Side-chain substitutions in a nanobody designed against HigA

The site on this HigA-family addiction module antidote protein from Burkholderiales poses a problem of mixed chemistry. Its largely helical surface sets nonpolar and aromatic side chains among charged and hydroxyl-bearing ones, so a binder must cover the former without leaving the latter buried and unpaired.

Target sequence: MITMHPGEYLQVSYMEPHGLTQKDLAASLGVSTAAVSRLLAGKSDLSPEMAVRLQLVFGRSAESWMSMQTSHSLALAKAALDPASVRPIFLGEKDAA

Starting nanobody (VHH): EVQLVESGGGTVQPGGSLRLSCEVSGTISSINAMGWDRQAPGKQRELVATITSTGSTYYADSVKGRFAISRDKDKNTVYLEMNNLKPEDTAVYYCDVPVVLPRTGAIRDSWGQGTQVTVSS

Predicted starting complex, target first:
Amino acid sequence: MITMHPGEYLQVSYMEPHGLTQKDLAASLGVSTAAVSRLLAGKSDLSPEMAVRLQLVFGRSAESWMSMQTSHSLALAKAALDPASVRPIFLGEKDAA
Amino acid sequence: EVQLVESGGGTVQPGGSLRLSCEVSGTISSINAMGWDRQAPGKQRELVATITSTGSTYYADSVKGRFAISRDKDKNTVYLEMNNLKPEDTAVYYCDVPVVLPRTGAIRDSWGQGTQVTVSS
């Protein structure tokens, strides 16, 4: 299942439809335009601090932003991991592995 | 000004299915994302699913693989197909679109009155 990076969600849900620029967003969030640019490009994870800033600016809860980031990060990690490189721990009535 | 009208809720047994609809009227951009939130009694409203104008989707972990969001090609109606429903899915479901508030100019999520979904044995 393909999941959206929170930066893409921010771009397509809040910025593009309303003509909000990266400069305006950075000013409202109280962060650098470089930080906004990296987030929107999907080149940085959305931090808990940024999630709180976005809640203050747009009203969508910080928990929603973090859930979206977590889902995206997990999807990437799952896709990159070779399941054969990881084994269950077997603790039985004989020696542990 | 934007108006959102949710429908399609109801009572079903665990494992059942429902299809929610949301009609959006008023002035919105054709490229707005639209989505669904839900709120169970005593809990915070949570984002359930969203779909962009290009068809990209997001789902909360608790509903992945069971729910599917879609939208009409006209882009003013969004649907939530809910399958294999569980008691923990019981909530009021709200359609959501971020809009510019007329009084303040702020960009905020907007939602309708909601539609009740109840999953009980």

All structures and changes in binding described here are computed predictions rather than measurements. Numbering runs sequentially along each chain and follows no antibody scheme. Target residues are labelled as such, and all others belong to the binder. Each step modifies the incumbent, the best design so far.

1. The substitutions are I31->E in CDR1, Y58->R in CDR2, and V100->F and D109->E in CDR3. I31 lies against target E16 and P17, Y58 against target M68 and V100 against target H18, while D109 hydrogen-bonds to target Y14 and forms a salt bridge with target R60. The modelled interface is about as good as before, and the starting design stays. R58 pairs with target E8 and E109 adds hydrogen bonds to target Y9 and the target F58 backbone, gains perhaps offset by diminished packing at E31 and F100.

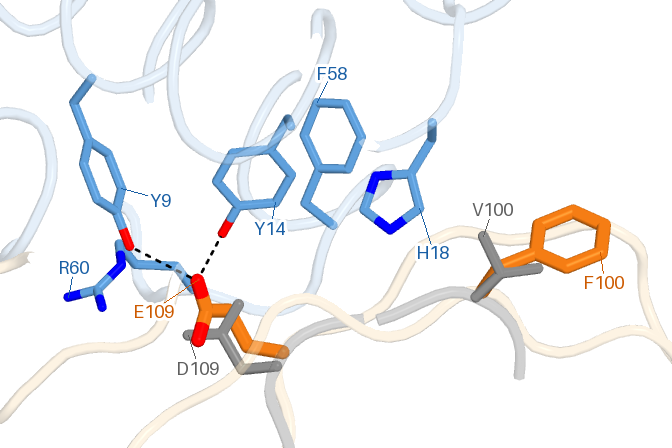
D109->E and V100->F near target Y9, Y14, H18, F58 and R60, with old side chains gray, new ones orange and target residues blue. Each close-up shows one of several predicted models, with close polar atoms joined by dashes; only those that persist from model to model count as bonds in the text.

2. I31->L, Y58->Q and D109->P revisit those contacts, alongside V99->F at a CDR3 residue that grazes target H18. The set is computed to be strongly unfavorable. No reliable binding geometry emerges, though proline's inability to replace the aspartate's bonds to target Y14 and R60 may contribute.

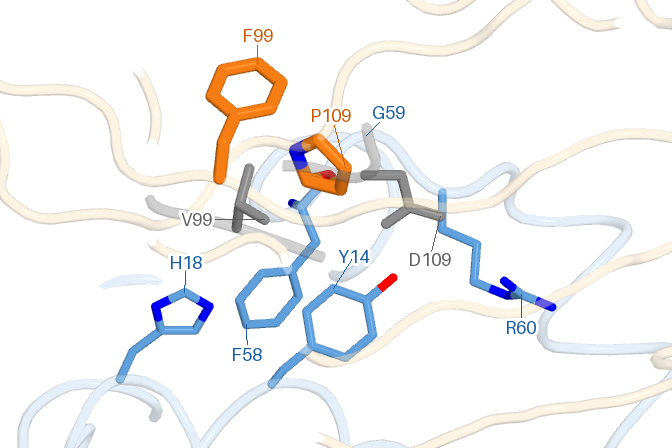
D109->P and V99->F with target Y14, H18, F58 and R60.

3. Y58->R and V100->T alter the neighbors of target M68 and H18. P98->G replaces a CDR3 proline that rests on target S13 and Y14 and hydrogen-bonds through its backbone to target H18. The modelled interface deteriorates sharply, and the binder cannot be placed with confidence. Glycine may leave the loop too flexible.

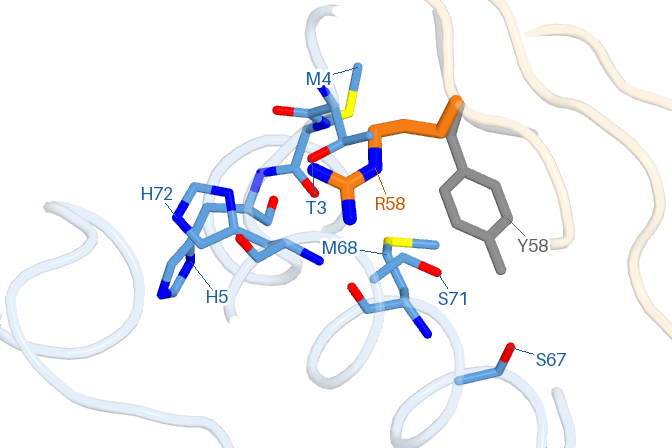
Y58->R, overlaid on the earlier design's pose, near target M4, S67, M68 and S71.

4. N32->Y changes a CDR1 contact with target P17, P98->L removes the ring lying on target S13 and Y14, and G105->S affects a CDR3 position with no stable partner. The computed result is highly unfavorable, with no dependable pose. Leucine is also nonpolar, so proline's shape may matter more than its hydrophobicity.

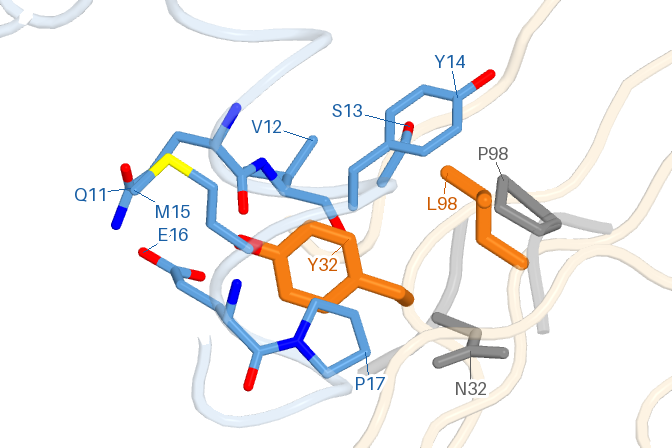
N32->Y and P98->L, overlaid on the earlier design's pose, along target Q11 to P17.

5. P98->L is now combined with Y59->F in CDR2 and D109->T. Y59 has no persistent contact, whereas P98 and D109 both engage target Y14. The modelled interface deteriorates. Placement is again uncertain, but losing both the ring and the charge that pairs with target R60 is a plausible cause.

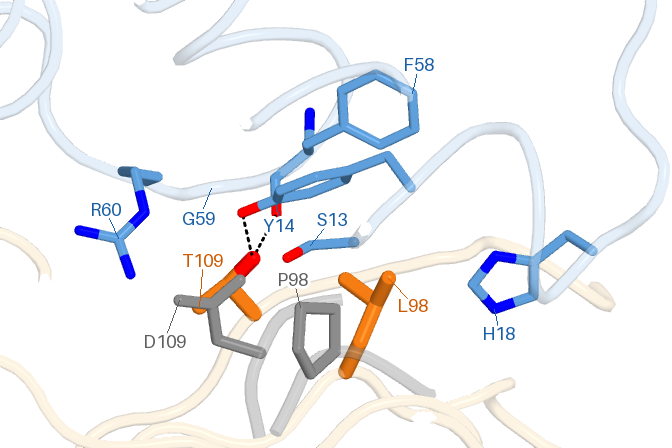
D109->T and P98->L with target S13, Y14, H18 and R60.

6. N32->F, T52->S in CDR2 and V100->T replace residues touching target P17, V12 and H18, respectively. The modelled interface improves greatly, and this variant becomes the incumbent. In a shifted pose, F32 spreads across target V12, E16 and P17, S52 hydrogen-bonds to target E8, and T100 bonds to the backbone of target P17, while P98 loses its contacts with target Y14 and H18. Broader nonpolar cover and paired hydroxyls probably help, although their shares cannot be separated.

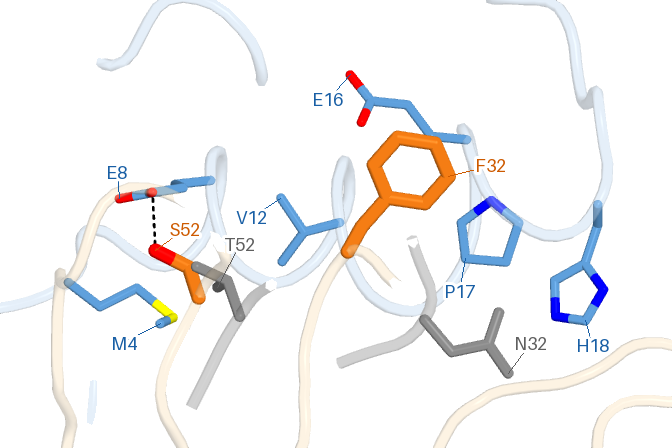
N32->F and T52->S with target E8, V12, E16 and P17.

7. F32->V, Y59->S and D96->E change the ring over target V12, E16 and P17, a faint contact with target S71, and a CDR3 salt bridge to target R60. Together they are computed to be very unfavorable. E96 keeps the bridge, but the binder moves, V32 retains only target P17, and S52 loses target E8. Valine seems too small to span the patch.

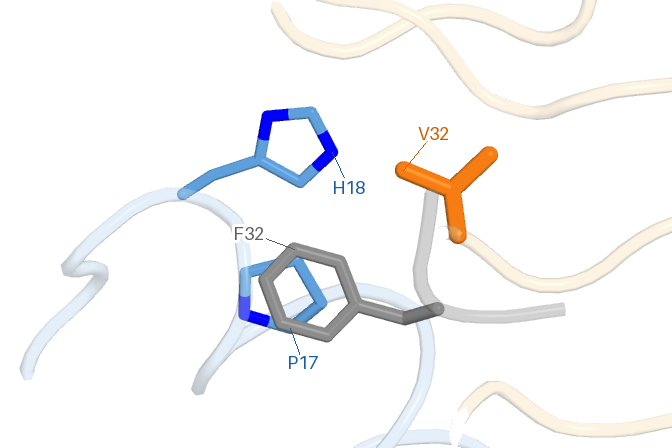
F32->V near target P17 and H18, with the old binder overlaid on the new pose.

8. This step makes S56->H, Y58->H, Y59->N and P98->L. In CDR2, S56 touches target M4 and hydrogen-bonds to target E8, Y58 bonds to target S67 and covers target M68, and Y59 skims target S71. P98 sits on target S13 and P17. The modelled interface deteriorates severely and yields no trustworthy geometry, possibly because CDR2 and CDR3 are disturbed at once.

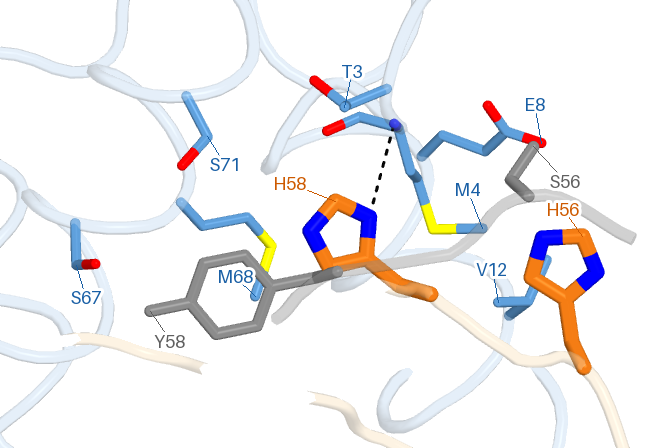
Y58->H and S56->H with target M4, E8, S67, M68 and S71.

9. F32->G removes the CDR1 ring and S56->L a hydroxyl bonded to target E8, while G55->K and Y59->K alter marginal contacts with target I2 and S71. The computed effect is unfavorable. As the pose shifts, G32 only brushes the surface and neither lysine finds a steady partner. L56 lies against target M4 and E8, but its side chain cannot hydrogen-bond to the carboxylate, a likely cost.

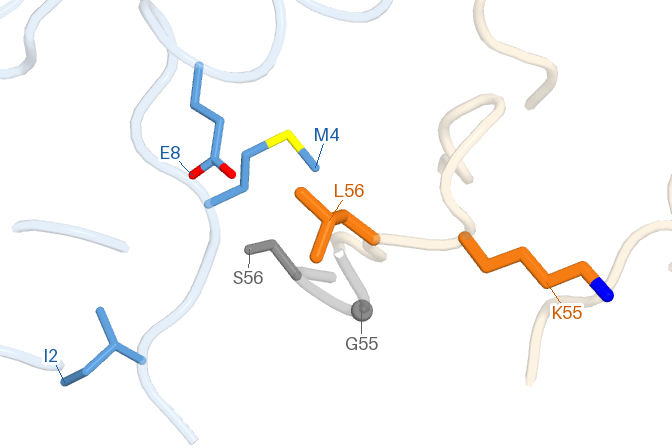
S56->L and G55->K with target I2, M4 and E8.

10. The substitutions are T57->N, T100->S, I107->E and D109->R. T57 in CDR2 pairs backbone to backbone with target I2 and M4, T100 bonds to the target P17 backbone, I107 in CDR3 touches target H18, and D109 has no stable contact in this pose. The set is computed to be roughly neutral and is not kept. N57 preserves the backbone bonds, S100 and E107 barely reach the target, and R108 gains contact with target H18. The charge reversal is probably tolerated because R109 is also disengaged.

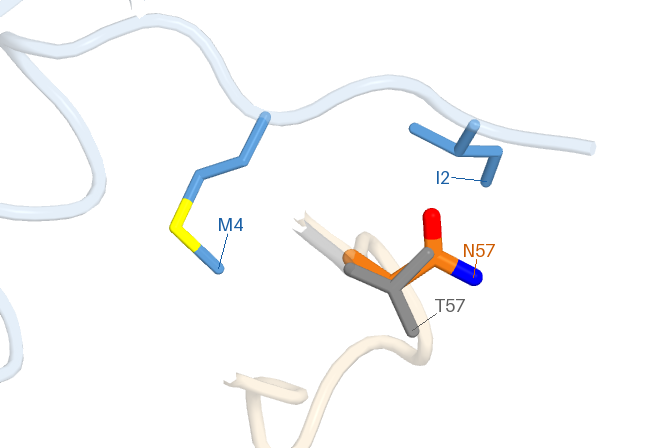
T57->N with target I2 and M4.

11. F32->L, Y58->P and I107->V shrink the side chains over target V12, E16 and P17, target S67 and M68, and target H18, respectively. A large deterioration of the modelled interface follows. The binder repositions, with V107 adding target L20 and F58, but L32 scarcely makes contact and P58 meets target M4 instead. Losing both aromatic rings likely outweighs the new CDR3 packing.

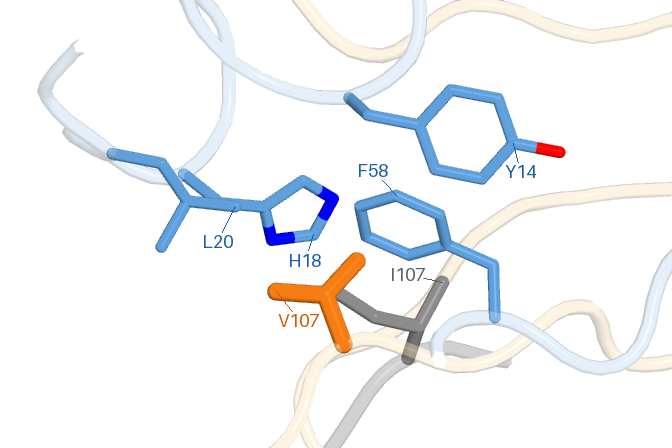
I107->V with target Y14, H18, L20 and F58.

12. F32->M replaces the same CDR1 ring, T50->F enlarges a CDR2 residue lying on target M4 and Y9, and D96->I removes a charge paired with target R60. The combination is computed to be unfavorable. F50 meets target Y9, V12 and S13, M32 and I96 make only glancing contact, and S52 and T54 lose their bonds to target E8. The bulk of F50 may push CDR2 out of position.

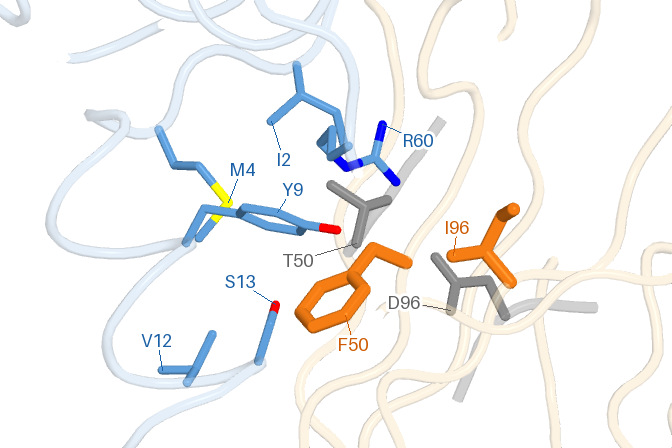
T50->F and D96->I with target M4, Y9, V12, S13 and R60.

13. A33->P in CDR1 joins T57->R, Y58->F and D96->P. A33 touches target V12, T57 pairs with the backbone of target I2 and M4, Y58 engages target S67 and M68, and D96 bridges to target R60. The modelled interface improves, and all four substitutions enter the incumbent. In the adjusted pose, binder F58 covers target S67, M68 and S71, framework L47 meets target S64 and M68, and P98 regains target Y14. R57 keeps the backbone bond to target M4, but the new prolines make little or no contact and F32 leaves target V12 and E16. Better helix packing and stiffer loops may compensate, though no substitution is tested alone.

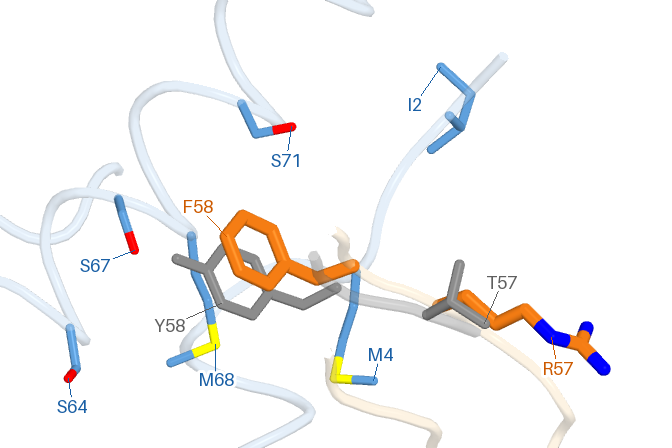
Y58->F and T57->R with target I2, M4, S64, S67, M68 and S71.

14. This step makes T50->I, S52->N, P96->T and P98->K. T50 contacts target M4 and Y9, S52 engages target E8 and V12, P96 grazes target R60, and P98 meets target S13, Y14 and H18. The change is computed to be strongly unfavorable, leaving the pose unresolved. Crowding in CDR2 and lost rigidity in CDR3 are both possible causes.

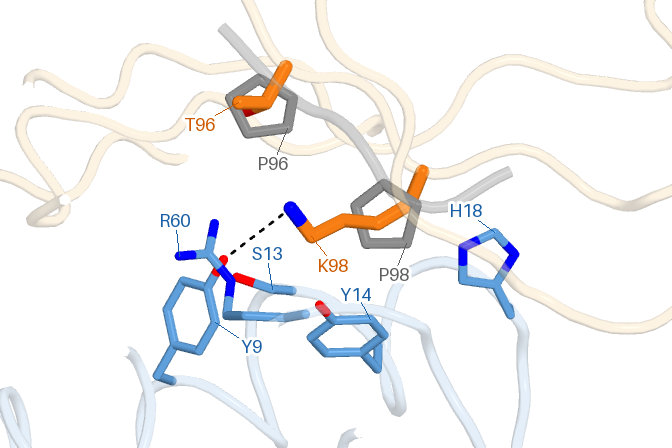
P98->K and P96->T with target Y9, S13, Y14, H18 and R60.

15. S52->H replaces a hydrogen-bond partner of target E8, while S30->G, Y59->K and T100->I alter light contacts with target P17, S71 and H18. The modelled interface deteriorates greatly. H52 lies on target M4 and V12 and I100 on target H18, but positions 52 and 54 no longer bond to target E8, and R57 loses its backbone bond to target M4. The larger imidazole probably disrupts this CDR2 network.

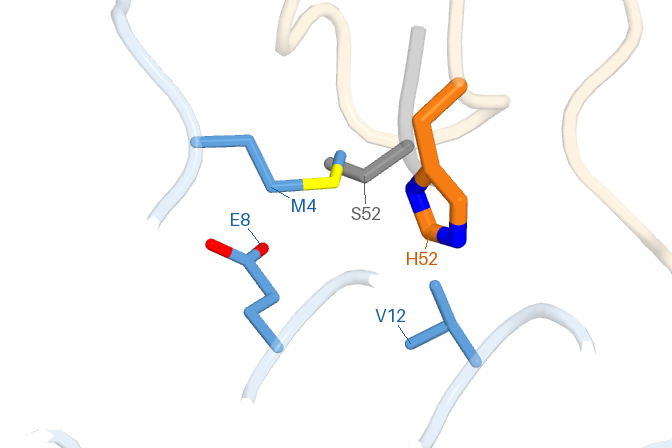
S52->H with target M4, E8 and V12.

16. S56->A, R57->K, F58->Y and R108->Y are made together. S56 bonds to target E8, R57 pairs with the target M4 backbone, and binder F58 covers target S67, M68 and S71. R108 bonds to the backbone of target L56 and V57 and rests on target F58. The computed outcome is very unfavorable, with no credible placement. Since position 58 has accommodated tyrosine before and position 57 binds through its backbone, suspicion falls mainly on the lost donors at 56 and 108.

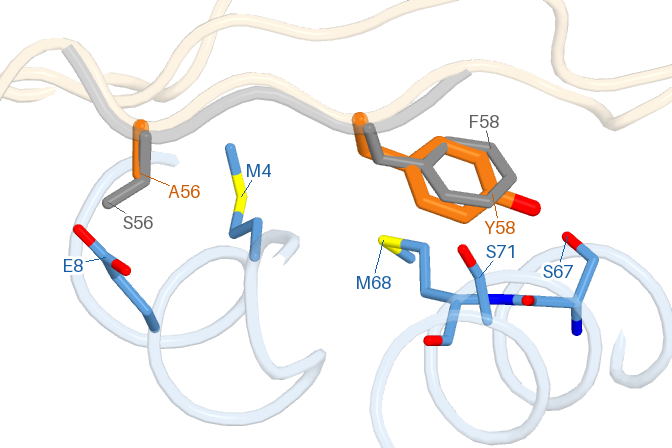
F58->Y and S56->A, overlaid on the earlier design's pose, near target M4, E8, S67, M68 and S71.

17. S30->F and V99->I modify slight contacts with target P17 and H18, and P98->R replaces the ring on target S13 and Y14. The modelled interface deteriorates. F30 gains packing against target P17 and H18, and R98 reaches target S13, Y14 and H18 but brings its positive charge close to target R60. Repulsion and the loss of proline's constraint may outweigh the added contact.

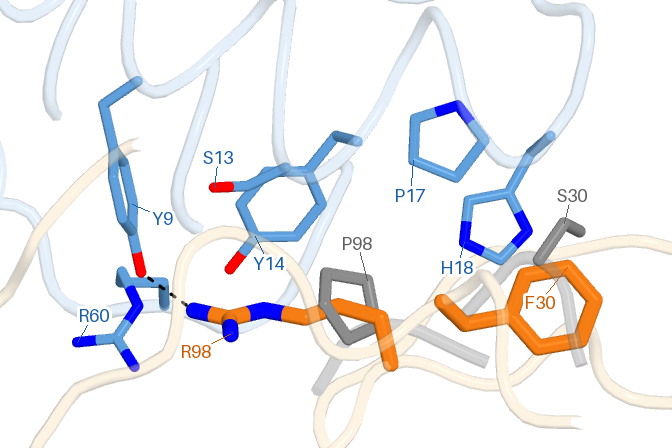
P98->R and S30->F with target S13, Y14, P17, H18 and R60.

The best design is that of step 13, carrying N32->F, T52->S and V100->T from step 6 together with A33->P, T57->R, Y58->F and D96->P. Its interface is predicted with confidence and computed to be far more favorable than the starting one.

Final sequence: EVQLVESGGGTVQPGGSLRLSCEVSGTISSIFPMGWDRQAPGKQRELVATISSTGSRFYADSVKGRFAISRDKDKNTVYLEMNNLKPEDTAVYYCPVPVTLPRTGAIRDSWGQGTQVTVSS

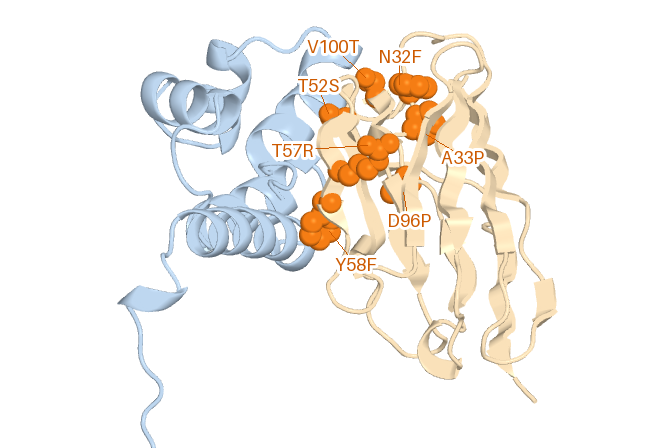
The whole final complex, with the target pale blue, the binder pale orange and side chains that differ from the start as orange spheres.

The predictions favor a CDR2 with small hydroxyl-bearing side chains. S52, T54 and S56 surround target E8, T50 fits against target M4 and Y9, and position 57 pairs with target M4 through its backbone, accepting varied side chains. Beside this network, an aromatic ring at 58 and the nonpolar L47 cover the helix around target M68. Phenylalanine also appears preferable at 32, although it is not a principal contact in the final pose.

In CDR3, the models favor proline at 98 against target S13 and Y14. The final design also places an aliphatic side chain at 107 against target H18, L20 and F58, and arginine at 108 against the backbone of target L56 and V57. Carboxylates at 109 and framework position 37 pair with target R60, while the one at 96 is dispensable. Positions 107 and 109 tolerate change in an earlier pose, so their requirements are less firm.

Because substitutions come in groups, these preferences are inferences. They argue against enlarging 50 or 52, removing the hydroxyl at 56, replacing F32 with a smaller nonaromatic residue, and exchanging P98, including for a cation that approaches target R60.